# A nanobody on a helix and strand of a nucleoid-associated protein

The surface covered here has two parts. One is a stretch of helix studded with acidic residues, with a lysine, a leucine and a glutamine among them. The other is a short strand whose backbone is free to pair with a neighbour. The target is the nucleoid-associated protein OG318_26440 from Actinomycetes, and the binder is a nanobody, a single antibody domain with three variable loops (CDR1 to CDR3).

Structures and outcomes alike are computed: each verdict on binding is a prediction drawn from a modelled interface, not a measurement. Whether any of these designs really binds is unknown.

Target sequence: MTTPLGSHRPDMQQFFQQAQAMQRNLLNAQQELATLQVQATSGNGAVRATVSGSAQLQRLDIAPEVADPHDTEGLAALVLAAIREATESAKELAEQKLMPTIAQTFTDSIGVNLQGVPGGN

Starting nanobody sequence: QVQLQESGGGLVQAGGSLRLSCAASGSTSGIDIIGWYRQAPGKEREFVAGINSDGVLTYADSVKGRFTISRDNDTVYLQMNSLKPEDTAVYYCAALVSLRGGGLIYERYWGQGTQVTVSS

In silico complex, binder last:
Amino acid sequence: MTTPLGSHRPDMQQFFQQAQAMQRNLLNAQQELATLQVQATSGNGAVRATVSGSAQLQRLDIAPEVADPHDTEGLAALVLAAIREATESAKELAEQKLMPTIAQTFTDSIGVNLQGVPGGN
Amino acid sequence: QVQLQESGGGLVQAGGSLRLSCAASGSTSGIDIIGWYRQAPGKEREFVAGINSDGVLTYADSVKGRFTISRDNDTVYLQMNSLKPEDTAVYYCAALVSLRGGGLIYERYWGQGTQVTVSS
């Protein structure tokens, strides 16, 4: 009985090459995310935070009407709220953008059509 | 600028179904990701389901197999089946929108929310 027939394991060298390709594609996708920006506001637009697609804070815009030296706690709360919202949005963007890249990298790395017969290379 | 308006919330018994709708209007061509979040009293807002501009669907683990998101042009639907009391929350539509051509700067817009209450 040819029980292993139709079941071929990839060569170990090919397996390591697939892992390297996956790492490169994920790094490229993360670099592309870093070029994107996500903005959020608080205080009816008085505070705006801008983060990268990797959630690095890049810019903070504060309107003069909320920059009250006698209410620094209020200002800090508005700043934190804007940063939190921008960061949460950036996380969603990153998750949605990375999912197709992970699937593509897996298909390209193993050289096998997930719907078809493996080509043996 | 994008405006989002939810509808379809209400009271339903456990095991029942509801269908939420979110109508997007304004500059909708920039919508990259649109979907649903929910917030139960005293809890943080959590992601429920989303669909991106390529049609990729994403679900929270707690709703997989029970909820289905779909999109028809500028209207997004959430079909909620086999509802449980823990699904009780305000459901918000949200869209992540590219503000400038080329998809370099994004901002998230929220709807007003619609209440879903699941009684035991």

Residues are numbered sequentially along each chain. In the starting model, CDR3 does much of the work. Y106 and L104 make backbone hydrogen bonds to the target strand, L96 touches target L93, and R108 meets target S89 and E92. CDR1 adds D32, in a salt bridge with target K97, and I33, against target E92 and Q96. In CDR2, T58 hydrogen-bonds to target Q96. This nanobody is the first reference; a design replaces it only if its predicted binding is better.

1. What happens with Y to I at position 106, in CDR3? Predicted binding is reduced, and the reference stays. Y106 lies against target L36 and L93 while its backbone hydrogen-bonds to target Q37 and Q39. With I106 the model no longer settles on a reliable placement. Isoleucine is greasy but has no aromatic ring, which may leave this spot poorly filled.

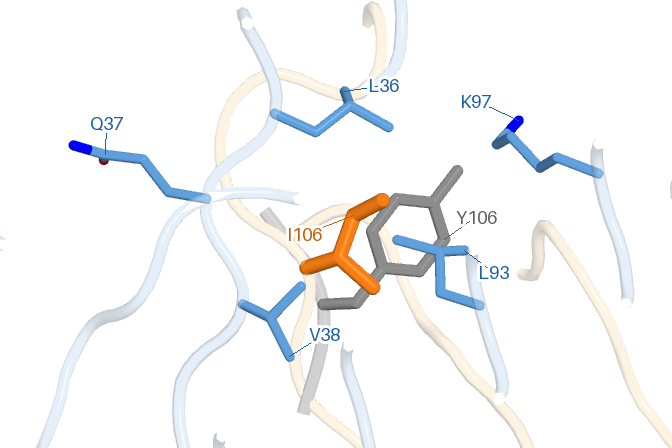
Close-up of Y106I, with the old side chain gray, the new one orange and target residues L36, Q37, V38, L93 and K97 blue. Each close-up shows one of several predicted models, with close polar atoms joined by dashes; the discussion ignores those that don't recur across predictions.

2. Could the same position take a rigid residue, Y to P at position 106? This mutation is predicted to diminish binding, so Y106 is kept. The tyrosine's contacts with target L36 and L93 and its backbone pairing with Q37 and Q39 have no dependable replacement in the model. Proline's backbone has less capacity for hydrogen bonding, a likely handicap beside a strand.

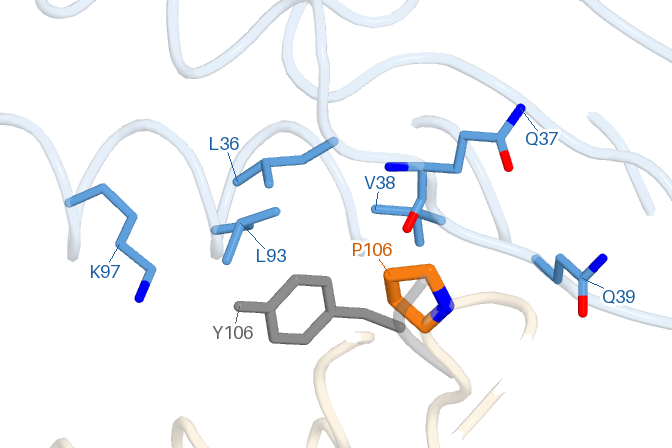
Close-up of Y106P, laid onto the earlier design's pose, with target residues L36, Q37, V38, Q39, L93 and K97.

3. Does the hydroxyl at position 58 matter, if T to V is made there in CDR2? Predicted affinity decreases, and the reference is unchanged. T58 hydrogen-bonds to target Q96; the V58 design has no trustworthy pose from which to read a new contact. Valine is close to threonine in size but cannot form a side-chain hydrogen bond, so the lost polarity probably counts.

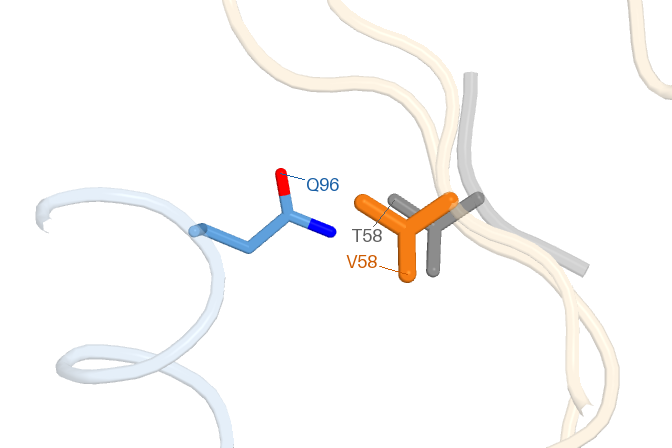
Close-up of T58V, with target residue Q96.

4. Can a neutral polar side chain stand in for a charged one, with R to N at position 108, late in CDR3? Predicted binding is reduced, and R108 remains. The arginine hydrogen-bonds to target S89, rests against it, and forms a salt bridge with target E92. N108 yields no well-defined interface. Asparagine is polar but uncharged, so it cannot answer the target's acidic residues in the same way.

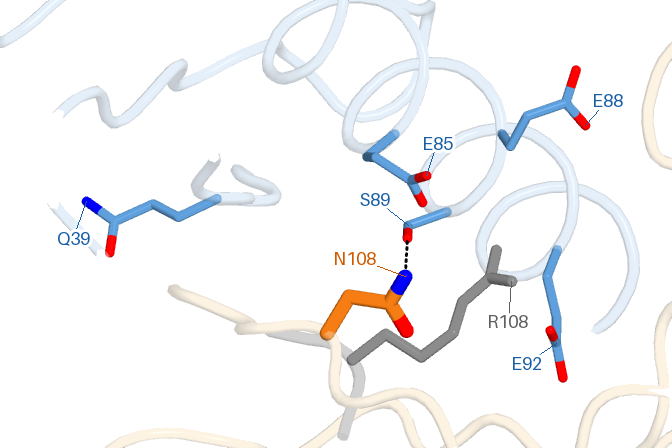
Close-up of R108N, with target residues Q39, E85, E88, S89 and E92.

5. What does a side chain add where there was none, with G to N at position 103 in CDR3? Predicted binding is unchanged, and the reference stays as it was. G103 only grazes target L36, and N103 does no more. An extra polar group that finds no new partner would be expected to matter little.

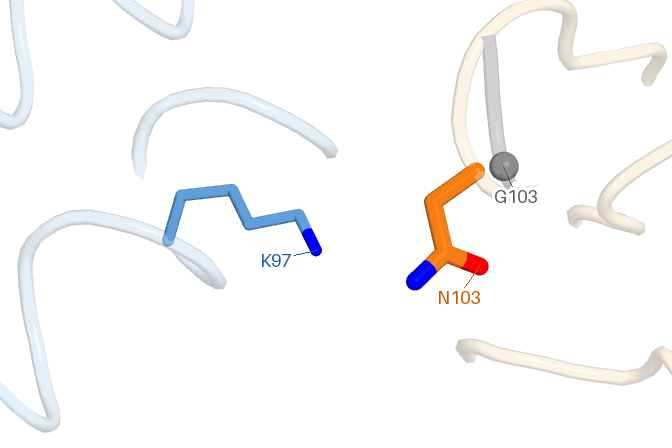
Close-up of G103N, with target residue K97.

6. How does a small polar residue fare at the strand-pairing position, Y to N at position 106? The mutation is predicted to diminish binding, and the reference keeps its tyrosine. Y106 had covered target L36 and L93 and paired through its backbone with Q37 and Q39; for N106 the model offers no placement to rely on. Asparagine is smaller and has no aromatic surface to set against those leucines.

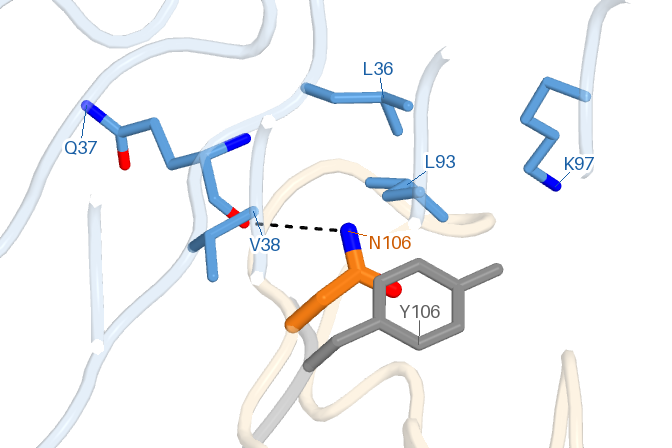
Close-up of Y106N, with target residues L36, Q37, V38, L93 and K97.

7. Would a greasy side chain serve in the arginine's place, with R to L at position 108? Predicted affinity decreases, so R108 is retained. Its hydrogen bond to target S89 and salt bridge with target E92 are not replaced by any contact that can be read with confidence. Leucine brings bulk but no charge, a probable mismatch for an acidic stretch of helix.

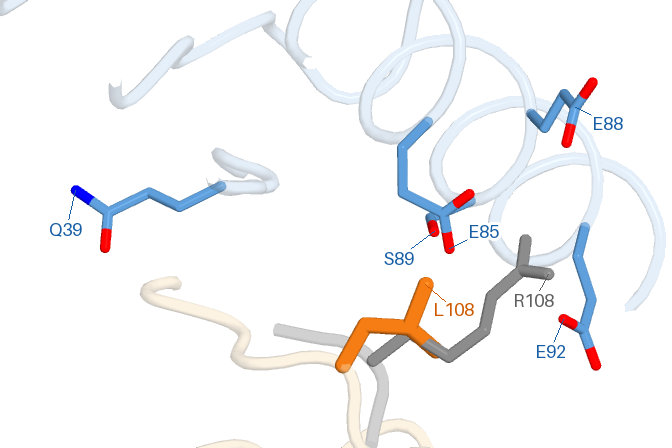
Close-up of R108L, laid onto the earlier design's pose, with target residues Q39, E85, E88, S89 and E92.

8. Does a slightly longer hydrophobic residue reach further, with V to I at position 56 in CDR2? It makes no difference to predicted binding, and the reference stands. V56 has only a faint contact with target P100, whereas I56 settles against target P118 instead. One modest greasy contact seems to be exchanged for another.

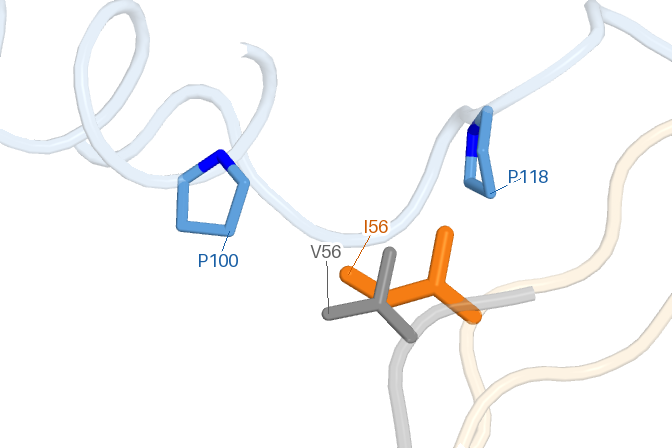
Close-up of V56I, with target residues P100 and P118.

9. Is a flexible hydrophobic chain as good as a branched one, with I to M at position 33 in CDR1? Predicted binding is unchanged, and I33 is kept. The isoleucine sits against target E92 and Q96; the methionine touches both and adds L93. Both side chains are hydrophobic and fairly large, which may be why they rank alike, and the added contact brings no visible gain.

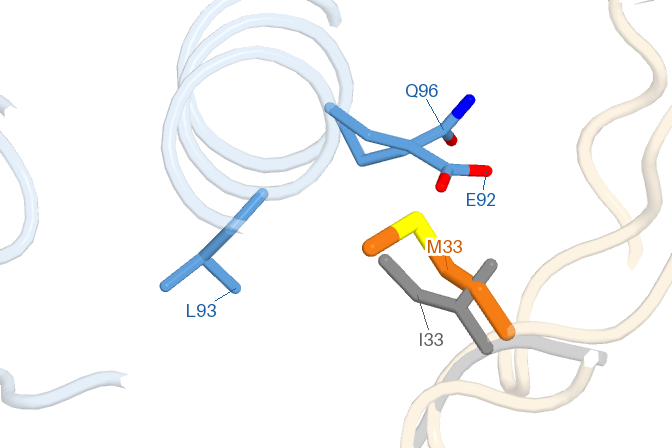
Close-up of I33M, with target residues E92, L93 and Q96.

10. What if most of the side chain is simply removed, with R to A at position 108? Predicted binding is reduced, and the arginine stays in the reference. R108 had engaged target S89 and E92, the latter through a salt bridge. A108 leaves the model without a convincing arrangement. Alanine has neither the length nor the charge for those contacts.

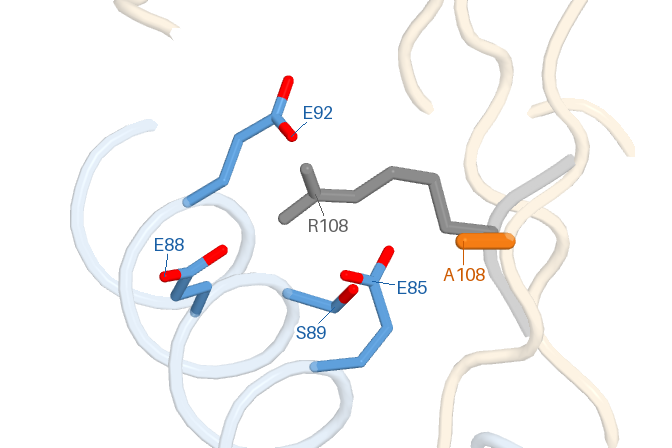
Close-up of R108A, laid onto the earlier design's pose, with target residues E85, E88, S89 and E92.

11. Can an acidic residue replace a greasy one near the target strand, with L to E at position 99 in CDR3? Predicted binding is about the same, and the reference is not replaced. L99 lightly brushes target Q39; E99 holds no lasting contact with the target. Since so little was there to lose, the lack of effect is unsurprising.

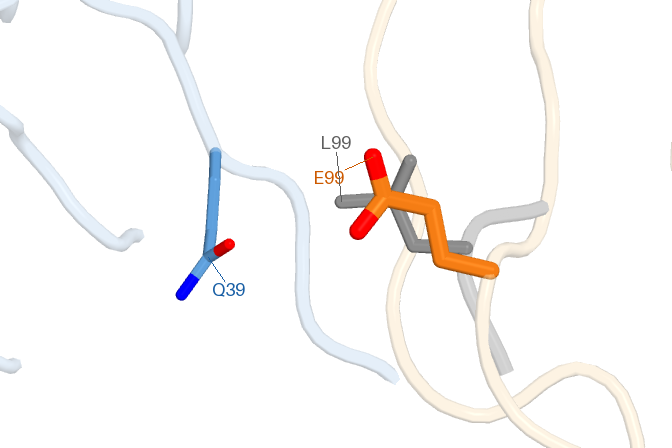
Close-up of L99E, with target residue Q39.

12. Is an aromatic ring enough at position 106, if Y becomes W? The mutation is predicted to diminish binding, and Y106 remains. The tyrosine's contacts with target L36 and L93, and its backbone bonds to Q37 and Q39, give way to an uncertain pose. Tryptophan keeps aromaticity but is larger and lacks the hydroxyl, so a ring alone does not appear to suffice.

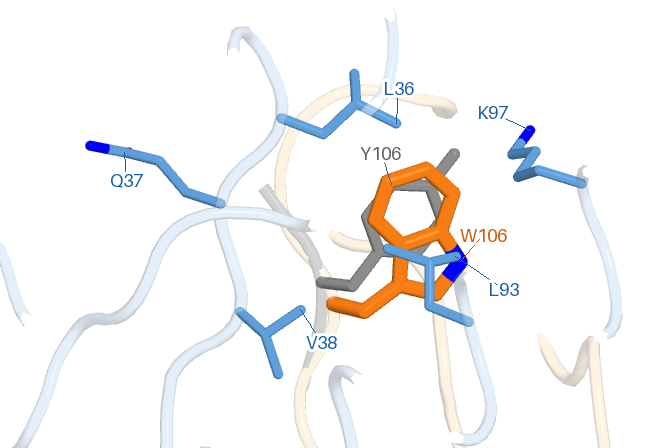
Close-up of Y106W, with target residues L36, Q37, V38, L93 and K97.

13. Can CDR1 manage with a smaller, more polar side chain, with I to T at position 33? Predicted affinity decreases, and the reference keeps I33. The isoleucine's contacts with target E92 and Q96 have no reliable counterpart once T33 is in place. Threonine offers less hydrophobic surface, which plausibly weakens this part of the interface.

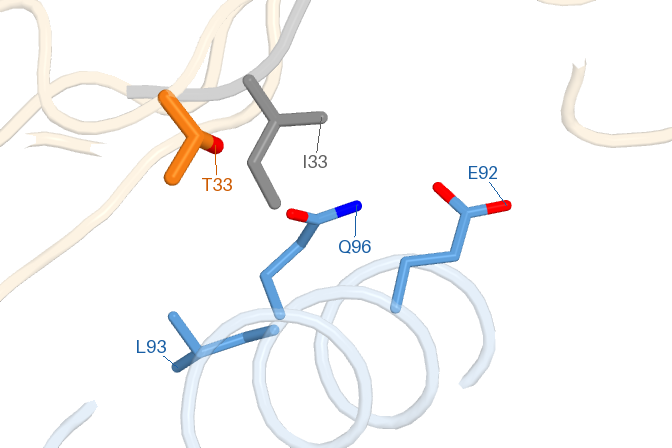
Close-up of I33T, with target residues E92, L93 and Q96.

14. Does lengthening an acid help, with D to E at position 32 in CDR1? Predicted binding is unchanged, and D32 stays. Both acids form a salt bridge with target K97. The nanobody shifts in the model, and its R45 gains a salt bridge with target E88, yet the ranking does not move. The shared negative charge may be what matters most here.

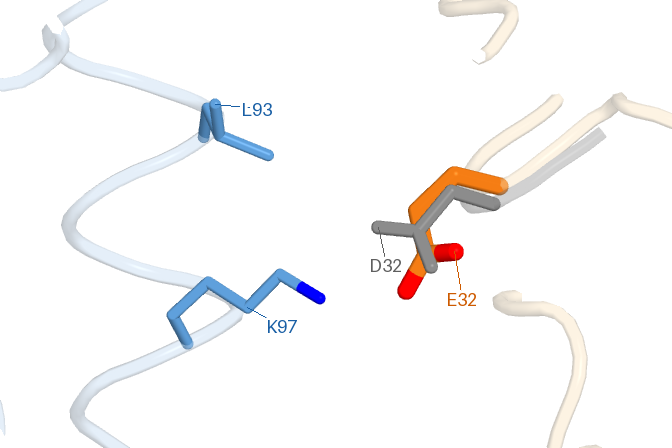
Close-up of D32E, with target residues L93 and K97.

15. What of a branched hydrophobic residue facing the acidic helix, with R to I at position 108? Predicted binding is reduced, and the reference still carries R108. The arginine's links to target S89 and E92 are replaced by nothing the model can place with confidence. Isoleucine, having no charge, cannot form a salt bridge with a glutamate.

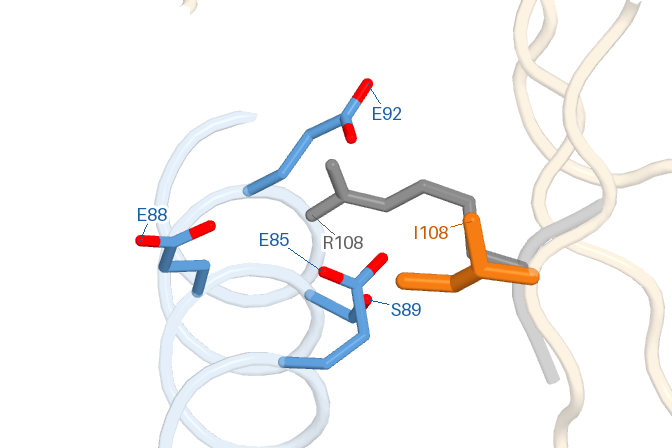
Close-up of R108I, laid onto the earlier design's pose, with target residues E85, E88, S89 and E92.

16. What changes when a greasy CDR3 residue becomes a charged one, with L to K at position 104? This mutation is predicted to boost binding, and K104 is carried forward in the new reference. The backbone hydrogen bond to target Q37 is the same before and after, while the nanobody's I33 loses its contact with target E92. The listed contacts therefore do not explain the gain.

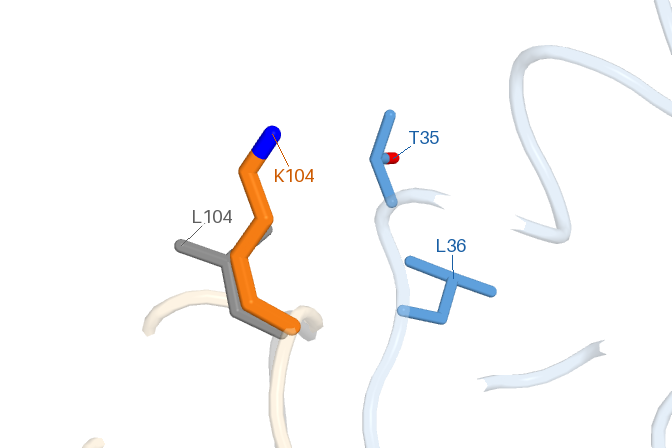
Close-up of L104K, with target residues T35 and L36.

17. With K104 now in the reference, how does Y to I at position 106 behave? Predicted binding is greatly reduced, and the K104 reference keeps its tyrosine. Y106 again contributes contacts with target L36 and L93 and backbone bonds to Q37 and Q39, and I106 again leaves no dependable pose. Isoleucine's missing ring and hydroxyl remain the likeliest reason.

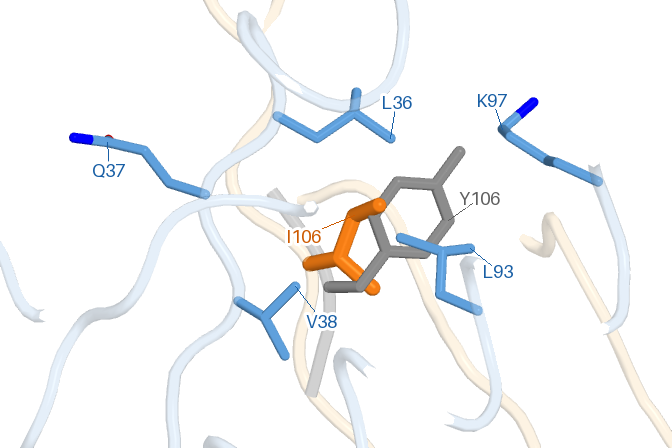
Close-up of Y106I in the design carrying K104, with target residues L36, Q37, V38, L93 and K97.

18. Can a larger aromatic residue use the helix better, with L to F at position 96, early in CDR3? Predicted binding is greatly improved, and F96 joins K104 in the reference. L96 touches only target L93; F96 reaches S89, E92 and L93. Elsewhere the nanobody's I33 gains K97, while Y37 and F47 both gain Q96; R108 loses a salt bridge with E88. The broader aromatic surface probably helps.

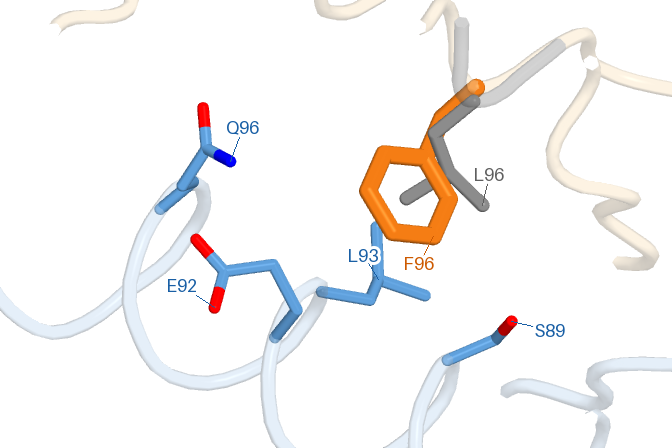
Close-up of L96F, with target residues S89, E92, L93 and Q96.

The best design overall carries two mutations, L104K and L96F, and its predicted binding is far better than that of the starting nanobody. The modelled interface is held with moderate confidence.

Final nanobody sequence: QVQLQESGGGLVQAGGSLRLSCAASGSTSGIDIIGWYRQAPGKEREFVAGINSDGVLTYADSVKGRFTISRDNDTVYLQMNSLKPEDTAVYYCAAFVSLRGGGKIYERYWGQGTQVTVSS

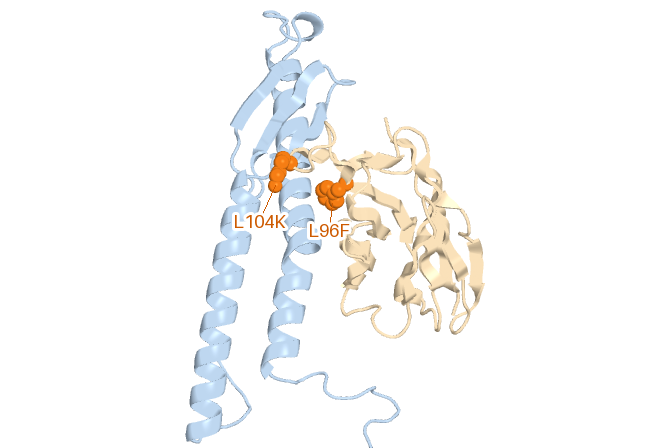
The whole final complex, with the target pale blue, the nanobody pale orange, and the side chains that differ from the start, F96 and K104, as orange spheres.

## What this target wants from a binder

The predictions favor a CDR3 that serves both parts of the surface. Along the target strand, position 106 should stay tyrosine: isoleucine, proline, asparagine and tryptophan all do worse, so neither grease, polarity nor a ring alone is enough. Facing the helix, position 108 wants arginine, because every uncharged replacement tried there loses. Position 96 rewards a broad aromatic side chain over target S89, E92 and L93. Lysine is favored over leucine at position 104, for reasons the contacts leave open.

The other loops support this. Position 33 favors a sizeable hydrophobic residue, isoleucine or methionine, over threonine. Position 32 accepts either acid opposite target K97; an uncharged residue there is untested. Threonine beats valine at position 58 in the starting nanobody, though its bond to target Q96 is not among the final design's main contacts.

Positions 56, 99 and 103 tolerate the changes tried, so they look like poor places to seek large gains. What the predictions advise against is removing the positive charge that faces the acidic helix, or disturbing the tyrosine beside the strand.